# Designing an antibody Fv against PRTRC system protein C

The target was PRTRC system protein C from Acidithiobacillus.

Target sequence: MSIQVQQMERIFKFNGVRLPDPNPQLDIDGVRDLYASQYPELASASMRTETVKDRLLVTFEKVIGHKG

Starting Fv, numbered sequentially along each chain: VH: QVQLQESGAEVMKPGASVKISCKATGYTLTNNEIEWMKQRPGGGLEYIGEIYLRSGKAYYNEKFKGKATFTADTSSNTAYMQLSSLTSEDSAVYYCARAVFIDMYWGQGTTLTVSS VL: DIELTQSPATLSVTPGDSVSLSCRASQSVEKGLHWYQQKSHEPPRLLIKYASTLASGIPSRFSGSGSGTDFTLSINSVETEDFGMYFCGQDSWISFTFGGGTKLEIK

The predicted pose of the binder on its target:
Amino acid sequence: MSIQVQQMERIFKFNGVRLPDPNPQLDIDGVRDLYASQYPELASASMRTETVKDRLLVTFEKVIGHKG
Amino acid sequence: QVQLQESGAEVMKPGASVKISCKATGYTLTNNEIEWMKQRPGGGLEYIGEIYLRSGKAYYNEKFKGKATFTADTSSNTAYMQLSSLTSEDSAVYYCARAVFIDMYWGQGTTLTVSS
Amino acid sequence: DIELTQSPATLSVTPGDSVSLSCRASQSVEKGLHWYQQKSHEPPRLLIKYASTLASGIPSRFSGSGSGTDFTLSINSVETEDFGMYFCGQDSWISFTFGGGTKLEIK
Repeated sequence: MSIQVQQMERIFKFNGVRLPDPNPQLDIDGVRDLYASQYPELASASMRTETVKDRLLVTFEKVIGHKG
Repeated sequence: QVQLQESGAEVMKPGASVKISCKATGYTLTNNEIEWMKQRPGGGLEYIGEIYLRSGKAYYNEKFKGKATFTADTSSNTAYMQLSSLTSEDSAVYYCARAVFIDMYWGQGTTLTVSS
Repeated sequence: DIELTQSPATLSVTPGDSVSLSCRASQSVEKGLHWYQQKSHEPPRLLIKYASTLASGIPSRFSGSGSGTDFTLSINSVETEDFGMYFCGQDSWISFTFGGGTKLEIK
């Protein structure tokens, strides 16, 4: 039984800034962790996804008032 | 080291079409989109759109739909932009650009002159 | 579209002076404002990403601040190599827009 994987181009967004997809082999958590090296706020960010015109938009949102 | 090399300057007549190339070398591992920008004399930059080299998928600024057409040759890591129905308003320097992680790389620019 | 207004249009300074360039957005772009340097007959060079993050290889005399609609690029002790055009730009996922530029020239 073959598994069909829909390959979408991904757009990452944080604080109004588009972040390029750094590695299509990384899952969304891996991308967040990679960008956290430059943007430490991302280490605890929540993620929201939506499909827009056949691209996956991944928005990282800072969790306010939450303690990790 | 990431480099973007664009094709040479073009002088065209109104109504013609032109195809500008952008060859990417160096890093090809992770980010595969190429953005296209227009800069008129004395002025600001306008985003035309982008193409993903691996998939050939293209996305356009609404202002440039019908004017610009993007294609790609994945085997040579080369993006192409065709501009159709040229007018004097298309005279500009055209840049390709590529974001890689936190860095941004630009081609050297292609000057297009449309004159009667 | 989000309009970016840069001021002043021209700054004339002597090497060693410190300067500030302004960029105002027509609506909030949060931290999504970038600064570019462009020398004559060259492509733009990214200086500041994300309002205040220095791009790779950019000297620390450059700094950026602001969020929302009002942004500033500062150059502490201008060097002769810094003369040229400076643009602000924003990259909403829908489209990029750029300011009209500030020319930094020798007095």

All structures and binding effects described here were inferred by computation, not observed in experiments.

## Heavy-chain p.Tyr52Arg and light-chain p.Glu30Lys/p.Asp91Thr/p.Trp93Tyr

Bearing these substitutions, the binder was predicted to bind far less strongly than the starting design, which remained the template for further variants. No reliable pose emerged. Heavy-chain Tyr52 had hydrogen-bonded to the target's Arg18 and Arg55, so an arginine there might have been repelled. Light-chain Glu30 and Trp93 had also made contacts, leaving the cause uncertain.

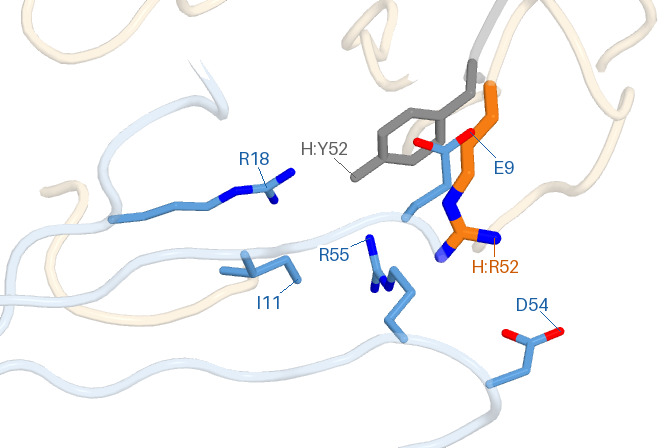
Heavy-chain p.Tyr52Arg overlaid on the earlier pose near target Glu9, Arg18 and Arg55, with the old side chain gray, the new one orange and target residues blue. Each close-up shows one of several predicted models, with close polar atoms joined by dashes; some don't hold up in repeat predictions, and the text doesn't count them.

## Heavy-chain p.Phe101Gln and light-chain p.Asp91Glu

Predicted affinity decreased following this pair, with the template as reference. Heavy-chain Phe101 had rested against the target's helical Leu34, Tyr35 and Gln38, a largely hydrophobic patch that plausibly suited an aromatic ring better than a polar amide. Neither new residue held a contact, and the binder moved, losing its hold on target Pro20 and Pro22.

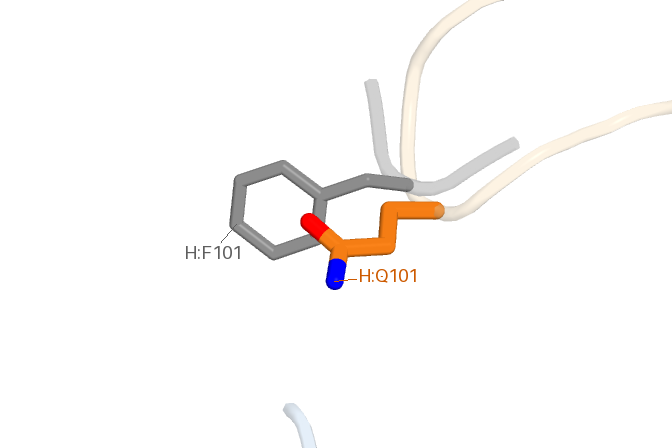
Heavy-chain p.Phe101Gln, with the old binder overlaid on the new pose and no target residue near enough to draw.

## Heavy-chain p.Thr30Leu/p.Asn31Val/p.Ile102Asn and light-chain p.Lys31Ser

This variant was likely a looser binder than the template. The original heavy-chain residues had touched target Pro22, Pro20 and Gln38, respectively, but none of their replacements made lasting contact. Light-chain Lys31 had shared a backbone hydrogen bond with target Asn15, which serine only grazed. The cost was probably spread across the interface.

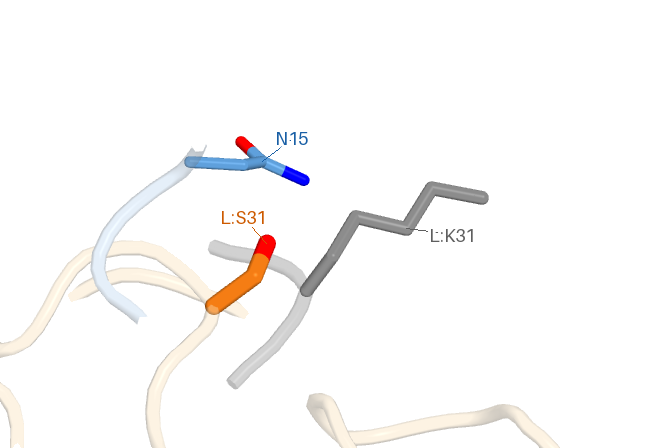
Light-chain p.Lys31Ser beside target Asn15.

## Heavy-chain p.Glu50Asp and light-chain p.Trp93Asp

With these substitutions, the binder likely ranked below the template, and its placement became uncertain. Heavy-chain Glu50 had formed salt bridges with target Arg18 and Arg55. Aspartate kept the charge but, being shorter, may not have reached them. The light-chain substitution also removed the ring that had lain against target Ile11 and Val52.

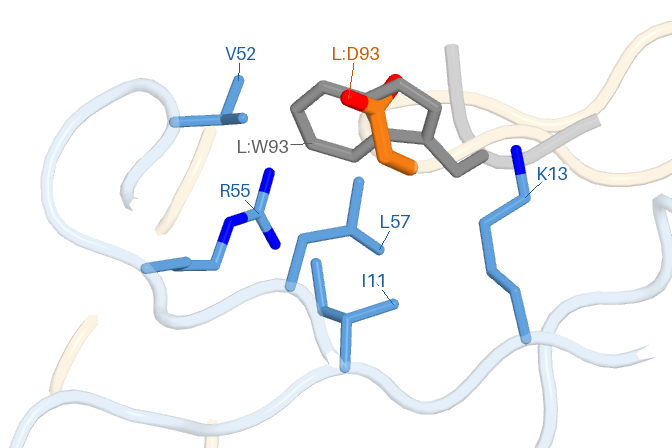
Light-chain p.Trp93Asp near target Ile11, Lys13 and Val52.

## Heavy-chain p.Ser55Gln/p.Tyr59Gly

As a variant of the template, p.Ser55Gln/p.Tyr59Gly was a much weaker predicted binder, with no dependable pose. In CDR-H2, Ser55 had hydrogen-bonded to target Glu9, while Tyr59 had bonded to target Asp54 and leaned on Arg55. Glycine removed that ring altogether, and glutamine may have been too long for serine's place.

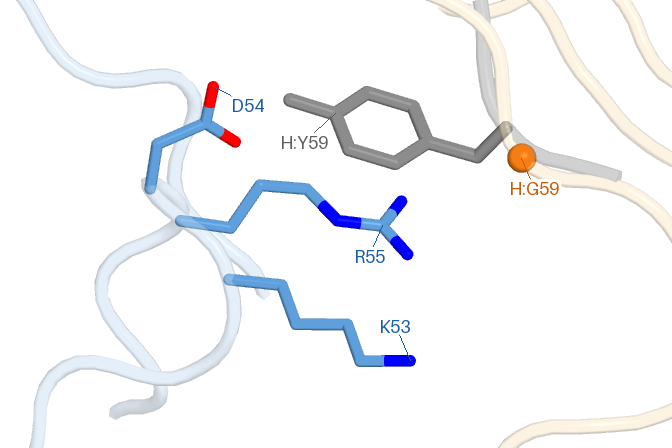
Heavy-chain p.Tyr59Gly overlaid on the earlier pose beside target Lys53, Asp54 and Arg55.

## Heavy-chain p.Glu50Gly and light-chain p.Lys31Arg

These changes seemed to hurt predicted binding, and the complex could not be modelled with confidence. The light-chain substitution, next to target Asn15, was chemically conservative. That made heavy-chain Gly50 the likelier cause, since it had no carboxylate to offer target Arg18 and Arg55.

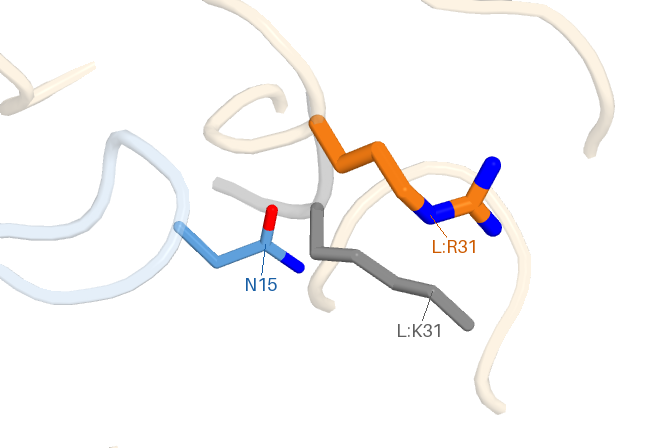
Light-chain p.Lys31Arg beside target Asn15.

## Heavy-chain p.Lys57Arg and light-chain p.Tyr50Thr/p.Ile94Leu/p.Phe96Tyr

Bearing these substitutions, the binder was predicted to bind far more strongly, and it became the template. Heavy-chain Arg57 hydrogen-bonded to the backbone of target Gln7, which lysine had only brushed. In the light chain, Leu94 met the target's hydrophobic Ile11 and Val52, and Tyr96 lay against Arg18, where neither predecessor had held a contact.

The smaller light-chain Thr50 kept contact with target Val17 but gave up Tyr39, while the unchanged light-chain Ser92 gained hydrogen bonds to the target's Gly16 backbone. The broader interface probably explained the gain, though no substitution could be credited alone.

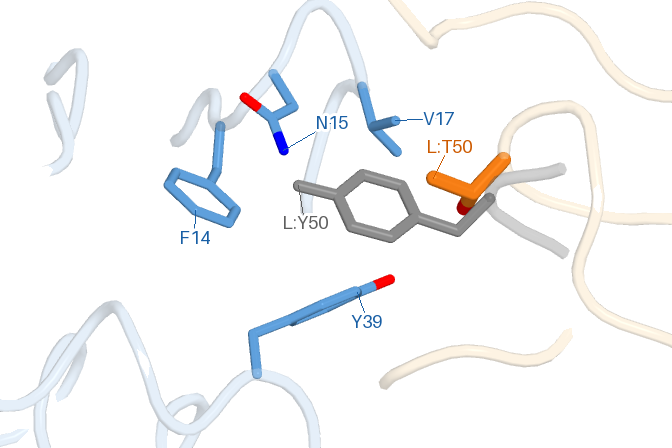
Light-chain p.Tyr50Thr near target Val17 and Tyr39.

## Heavy-chain p.Ala99Phe/p.Ile102Leu and light-chain p.Asp91Glu/p.Ser92Arg

Predicted affinity fell sharply relative to the new template. The binder repositioned, with heavy-chain Phe99 meeting target Arg18 instead of Pro20, and Leu102 trading target Gln38 for Val17 and Tyr39. Light-chain Glu91 gained a salt bridge to target Arg18, but light-chain positions 30 and 92 both lost their hydrogen bonds to target Gly16. New charge pairing apparently could not compensate for the disturbed fit.

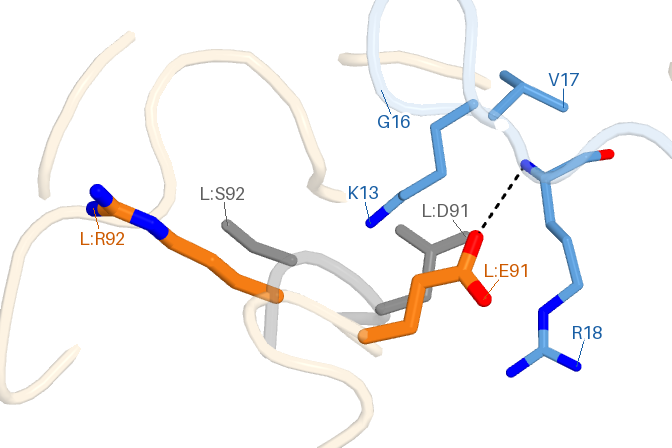
Light-chain p.Asp91Glu/p.Ser92Arg near target Lys13, Gly16 and Arg18, with the old binder overlaid on the new pose.

## Heavy-chain p.Ile102Val and light-chain p.Glu30Arg/p.Gly32Leu/p.Ser92Asn

This variant was likely much looser than the template. Light-chain Glu30 and Ser92 had hydrogen-bonded to target Gly16, and both replacements lost steady contact. Light-chain Leu32 pressed against Gly16 instead, perhaps wedging the loops apart. In the altered pose, light-chain Lys31 released target Asn15, and heavy-chain Val102 touched target Val17 in place of Gln38.

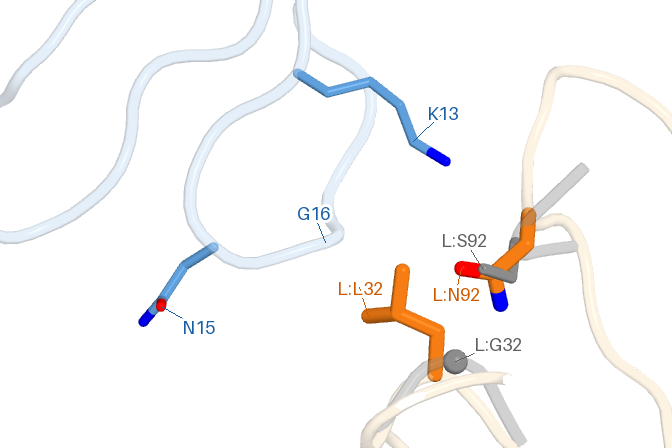
Light-chain p.Gly32Leu/p.Ser92Asn near target Lys13, Asn15 and Gly16, with the old binder overlaid on the new pose.

## Heavy-chain p.Glu33Arg/p.Phe101Leu

With p.Glu33Arg/p.Phe101Leu, the binder likely ranked below the template. Glu33 had only skirted target Arg18 in this template, but arginine put a second positive charge close to it. Leu101 retained target Tyr35 while losing Leu34 and Gln38. Repulsion and reduced coverage of the helix could each have contributed.

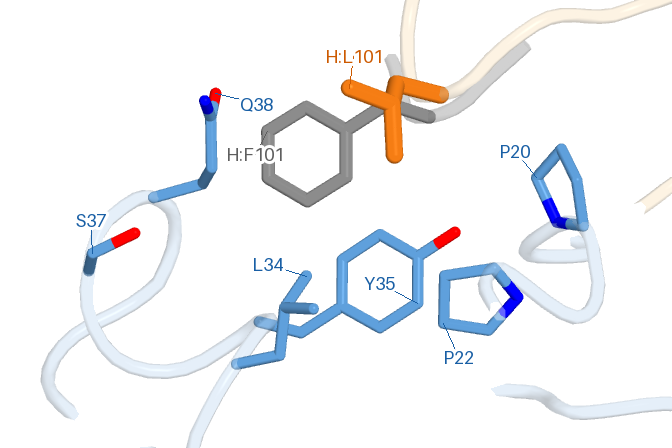
Heavy-chain p.Phe101Leu near target Leu34, Tyr35 and Gln38.

## Heavy-chain p.Tyr52Arg and light-chain p.Gly32Leu

This variant was a far weaker predicted binder than the template and found no convincing pose. Both substitutions had appeared in earlier poor variants. Heavy-chain Arg52 replaced a ring bonded to target Arg18 and Arg55 with a like charge, while light-chain Leu32 may have crowded the target's Asn15–Gly16 loop.

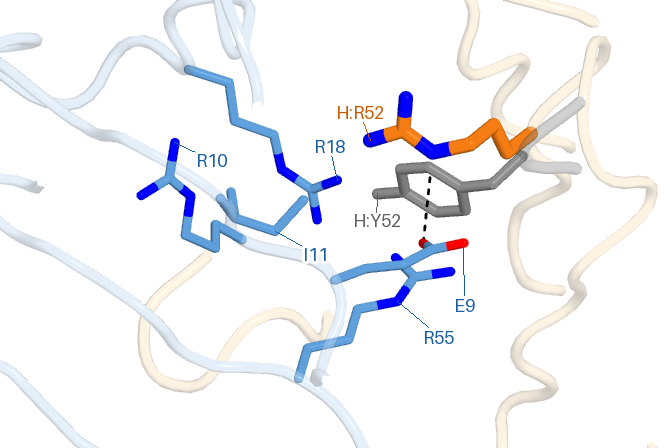
Heavy-chain p.Tyr52Arg near target Glu9, Arg18 and Arg55.

## Heavy-chain p.Ala99Pro and light-chain p.Trp93Asp

These changes seemed to help predicted binding, and the variant became the template. Heavy-chain Pro99 kept alanine's contact with target Pro20 and may have stiffened CDR-H3. Heavy-chain Ile102 and light-chain Thr50 both gained contact with target Tyr39, although light-chain Ser92 lost a hydrogen bond to target Gly16.

Neither tryptophan nor aspartate at light-chain 93 held the target here. When p.Trp93Asp was tried earlier, the tryptophan was still engaged and heavy-chain Glu50 changed too, which may explain the different outcomes.

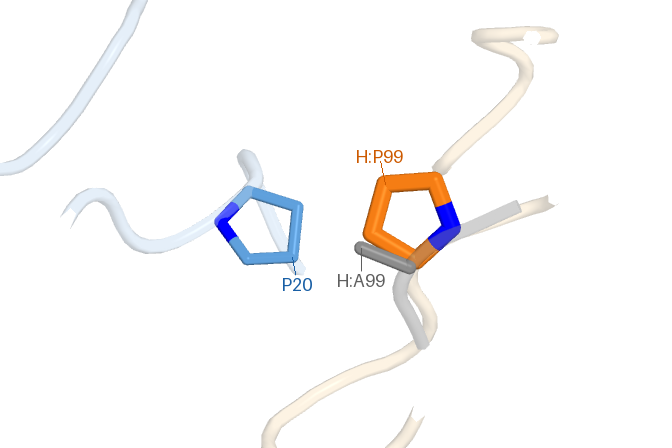
Heavy-chain p.Ala99Pro beside target Pro20.

## Heavy-chain p.Tyr52Asp/p.Ser55Arg and light-chain p.Glu30Thr/p.Ser92Gly

Bearing these substitutions, the binder was predicted to bind much less strongly, without a trustworthy pose. Heavy-chain Tyr52 and Ser55 had engaged target Arg55 and Glu9, and light-chain Glu30 and Ser92 had held target Gly16. Opposite charges for Arg55 and Glu9 looked attractive on paper, but disturbing both sites probably cost too much shape complementarity.

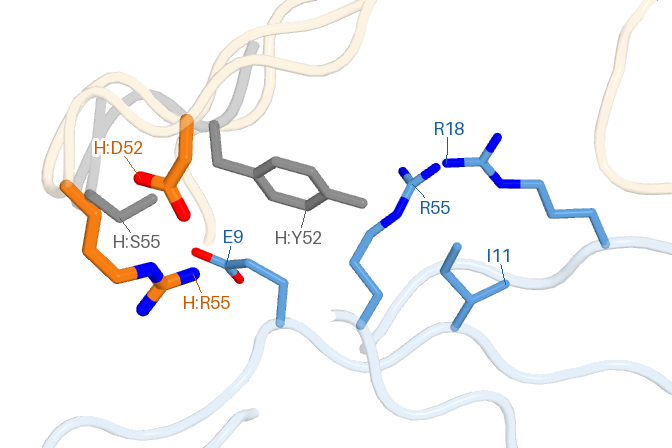
Heavy-chain p.Tyr52Asp/p.Ser55Arg overlaid on the earlier pose near target Glu9, Arg18 and Arg55.

## Heavy-chain p.Asn31Val and light-chain p.Tyr96Gln

Predicted affinity decreased against the template. Heavy-chain Asn31 had rested on target Pro20 and Asp21, and valine again failed to hold that loop. Light-chain Tyr96 now only grazed target Arg18, yet with glutamine there, light-chain Asp91 lost its hydrogen bond to Arg18's backbone. The ring may have played a supporting role.

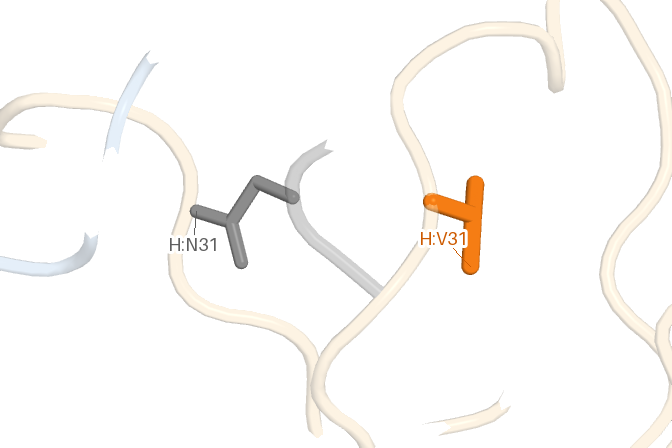
Heavy-chain p.Asn31Val, with the old binder overlaid on the new pose and no target residue within drawing range.

## Heavy-chain p.Asn31Asp and light-chain p.Ser92Leu/p.Leu94Tyr/p.Tyr96Glu

This variant was likely far looser than the template. Heavy-chain Asp31 let go of target Pro20 and Asp21, possibly repelled by the latter. Light-chain Leu92 still touched target Gly16 but lost serine's backbone hydrogen bonds to it and Lys13. Light-chain Tyr94 reached target Ile11 as well as Val52, while Glu96 formed no salt bridge with target Arg18.

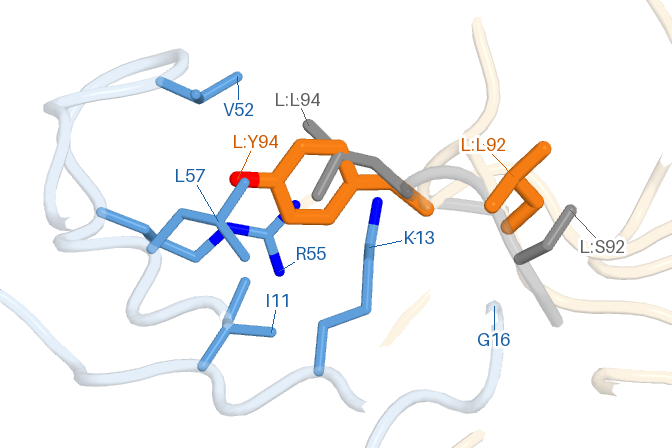
Light-chain p.Ser92Leu/p.Leu94Tyr near target Ile11, Lys13, Gly16 and Val52.

## Heavy-chain p.Thr30Ile/p.Tyr52Gln/p.Tyr59Arg and light-chain p.Thr50Ile

With these substitutions, the binder likely ranked far below the template. Heavy-chain Gln52 lost tyrosine's hold on target Arg55, and Arg59 brought a like charge up against it. Light-chain Ile50, lacking a hydroxyl, lost the hydrogen bond to target Tyr39. These losses apparently outweighed new heavy-chain contacts, including Ile30 with target Pro24 and an Arg57 salt bridge to target Asp54.

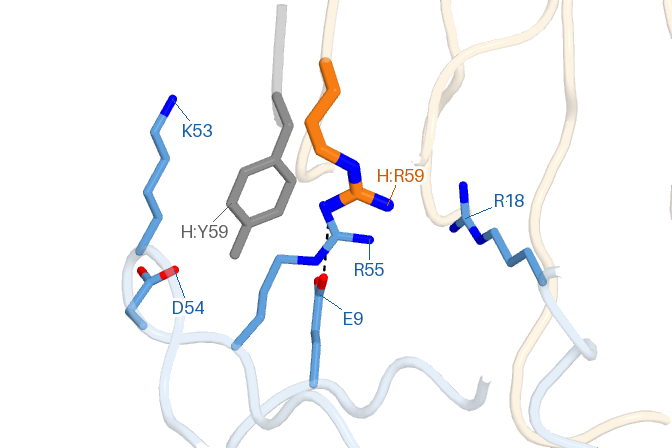
Heavy-chain p.Tyr59Arg near target Lys53, Asp54 and Arg55.

## Light-chain p.Leu94Val/p.Tyr96Trp

As a variant of the template, p.Leu94Val/p.Tyr96Trp was a weaker predicted binder. Val94 extended leucine's contact with target Val52 to Ile11 and Leu57, while Trp96 made no lasting contact. The local contacts did not explain the drop, but hydrogen bonds were lost elsewhere, from heavy-chain Tyr52 to target Arg55 and from light-chain Thr50 to target Tyr39.

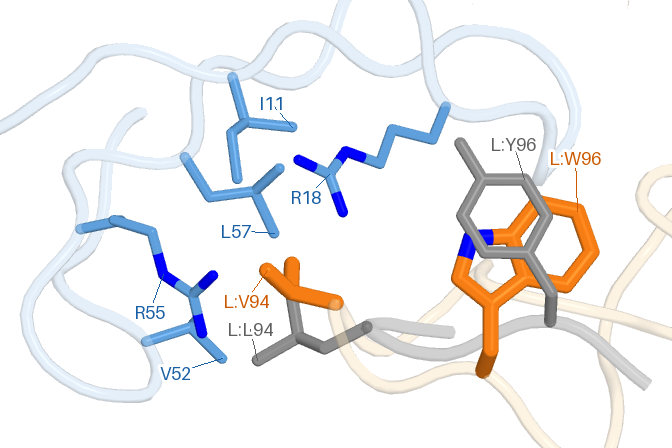
Light-chain p.Leu94Val/p.Tyr96Trp near target Ile11, Arg18, Val52 and Leu57.

## Heavy-chain p.Pro99Trp and light-chain p.Lys49Tyr

These changes seemed to hurt predicted binding considerably. Heavy-chain Trp99 still met target Pro20. In the light-chain framework, Tyr49 turned lysine's glancing contacts into packing against target Val17 and Tyr39 and a hydrogen bond to Arg18's backbone. The added bulk may have strained the fit, however, as heavy-chain Tyr52 lost its bond to target Arg55 and light-chain Gly32 its bond to target Asn15.

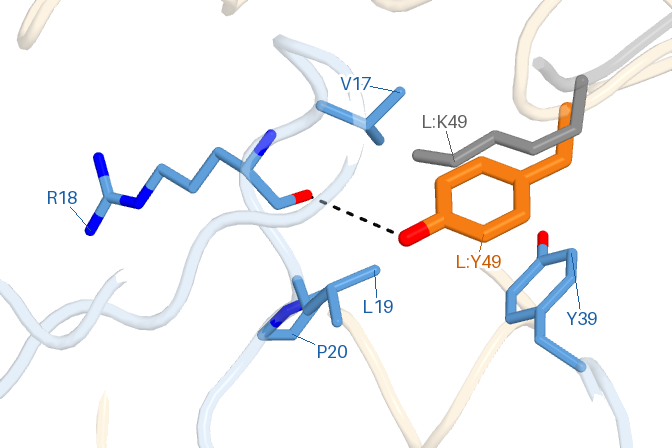
Light-chain p.Lys49Tyr near target Val17, Arg18 and Tyr39.

## The final design and what the target wanted

The best design carried heavy-chain p.Lys57Arg/p.Ala99Pro and light-chain p.Tyr50Thr/p.Trp93Asp/p.Ile94Leu/p.Phe96Tyr. It was predicted to bind far better than the starting Fv, through a confidently modelled interface.

Final sequence: VH: QVQLQESGAEVMKPGASVKISCKATGYTLTNNEIEWMKQRPGGGLEYIGEIYLRSGRAYYNEKFKGKATFTADTSSNTAYMQLSSLTSEDSAVYYCARPVFIDMYWGQGTTLTVSS VL: DIELTQSPATLSVTPGDSVSLSCRASQSVEKGLHWYQQKSHEPPRLLIKTASTLASGIPSRFSGSGSGTDFTLSINSVETEDFGMYFCGQDSDLSYTFGGGTKLEIK

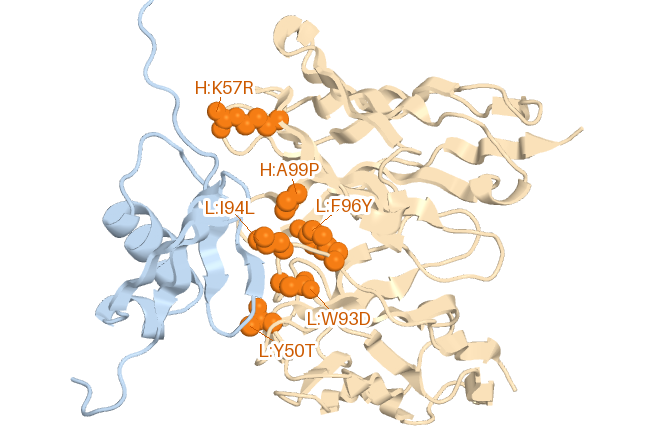
The final complex, with the target pale blue, the binder pale orange and side chains that differ from the start as orange spheres.

Because substitutions always came in groups, preferences at single positions remained inferences. Around the target's Arg18 and Arg55, the predictions favored acidic and aromatic partners: heavy-chain Glu33, Glu50, Tyr52 and Tyr59, with light-chain Asp91 and Tyr96 near Arg18. Heavy-chain Ser55 and Arg57 supplied hydrogen bonds to target Glu9 and Gln7.

On the target's helix, they favored hydrophobic cover from heavy-chain Phe101 and Ile102, with light-chain Thr50 offering a hydroxyl to target Tyr39. Target Pro20 suited heavy-chain Asn31 and a compact residue at heavy-chain 99, and target Val52 suited light-chain Leu94. The target's Asn15–Gly16 loop was held largely through backbone hydrogen bonds from light-chain Glu30, Lys31, Gly32 and Ser92, with the last two best kept small.

The predictions disfavored positive charge at heavy-chain 33, 52 or 59, a shorter side chain at heavy-chain 50, bulk at heavy-chain 99 or light-chain 32, and new contacts gained at the expense of the hydrogen bonds to target Arg55 and the Asn15–Gly16 loop.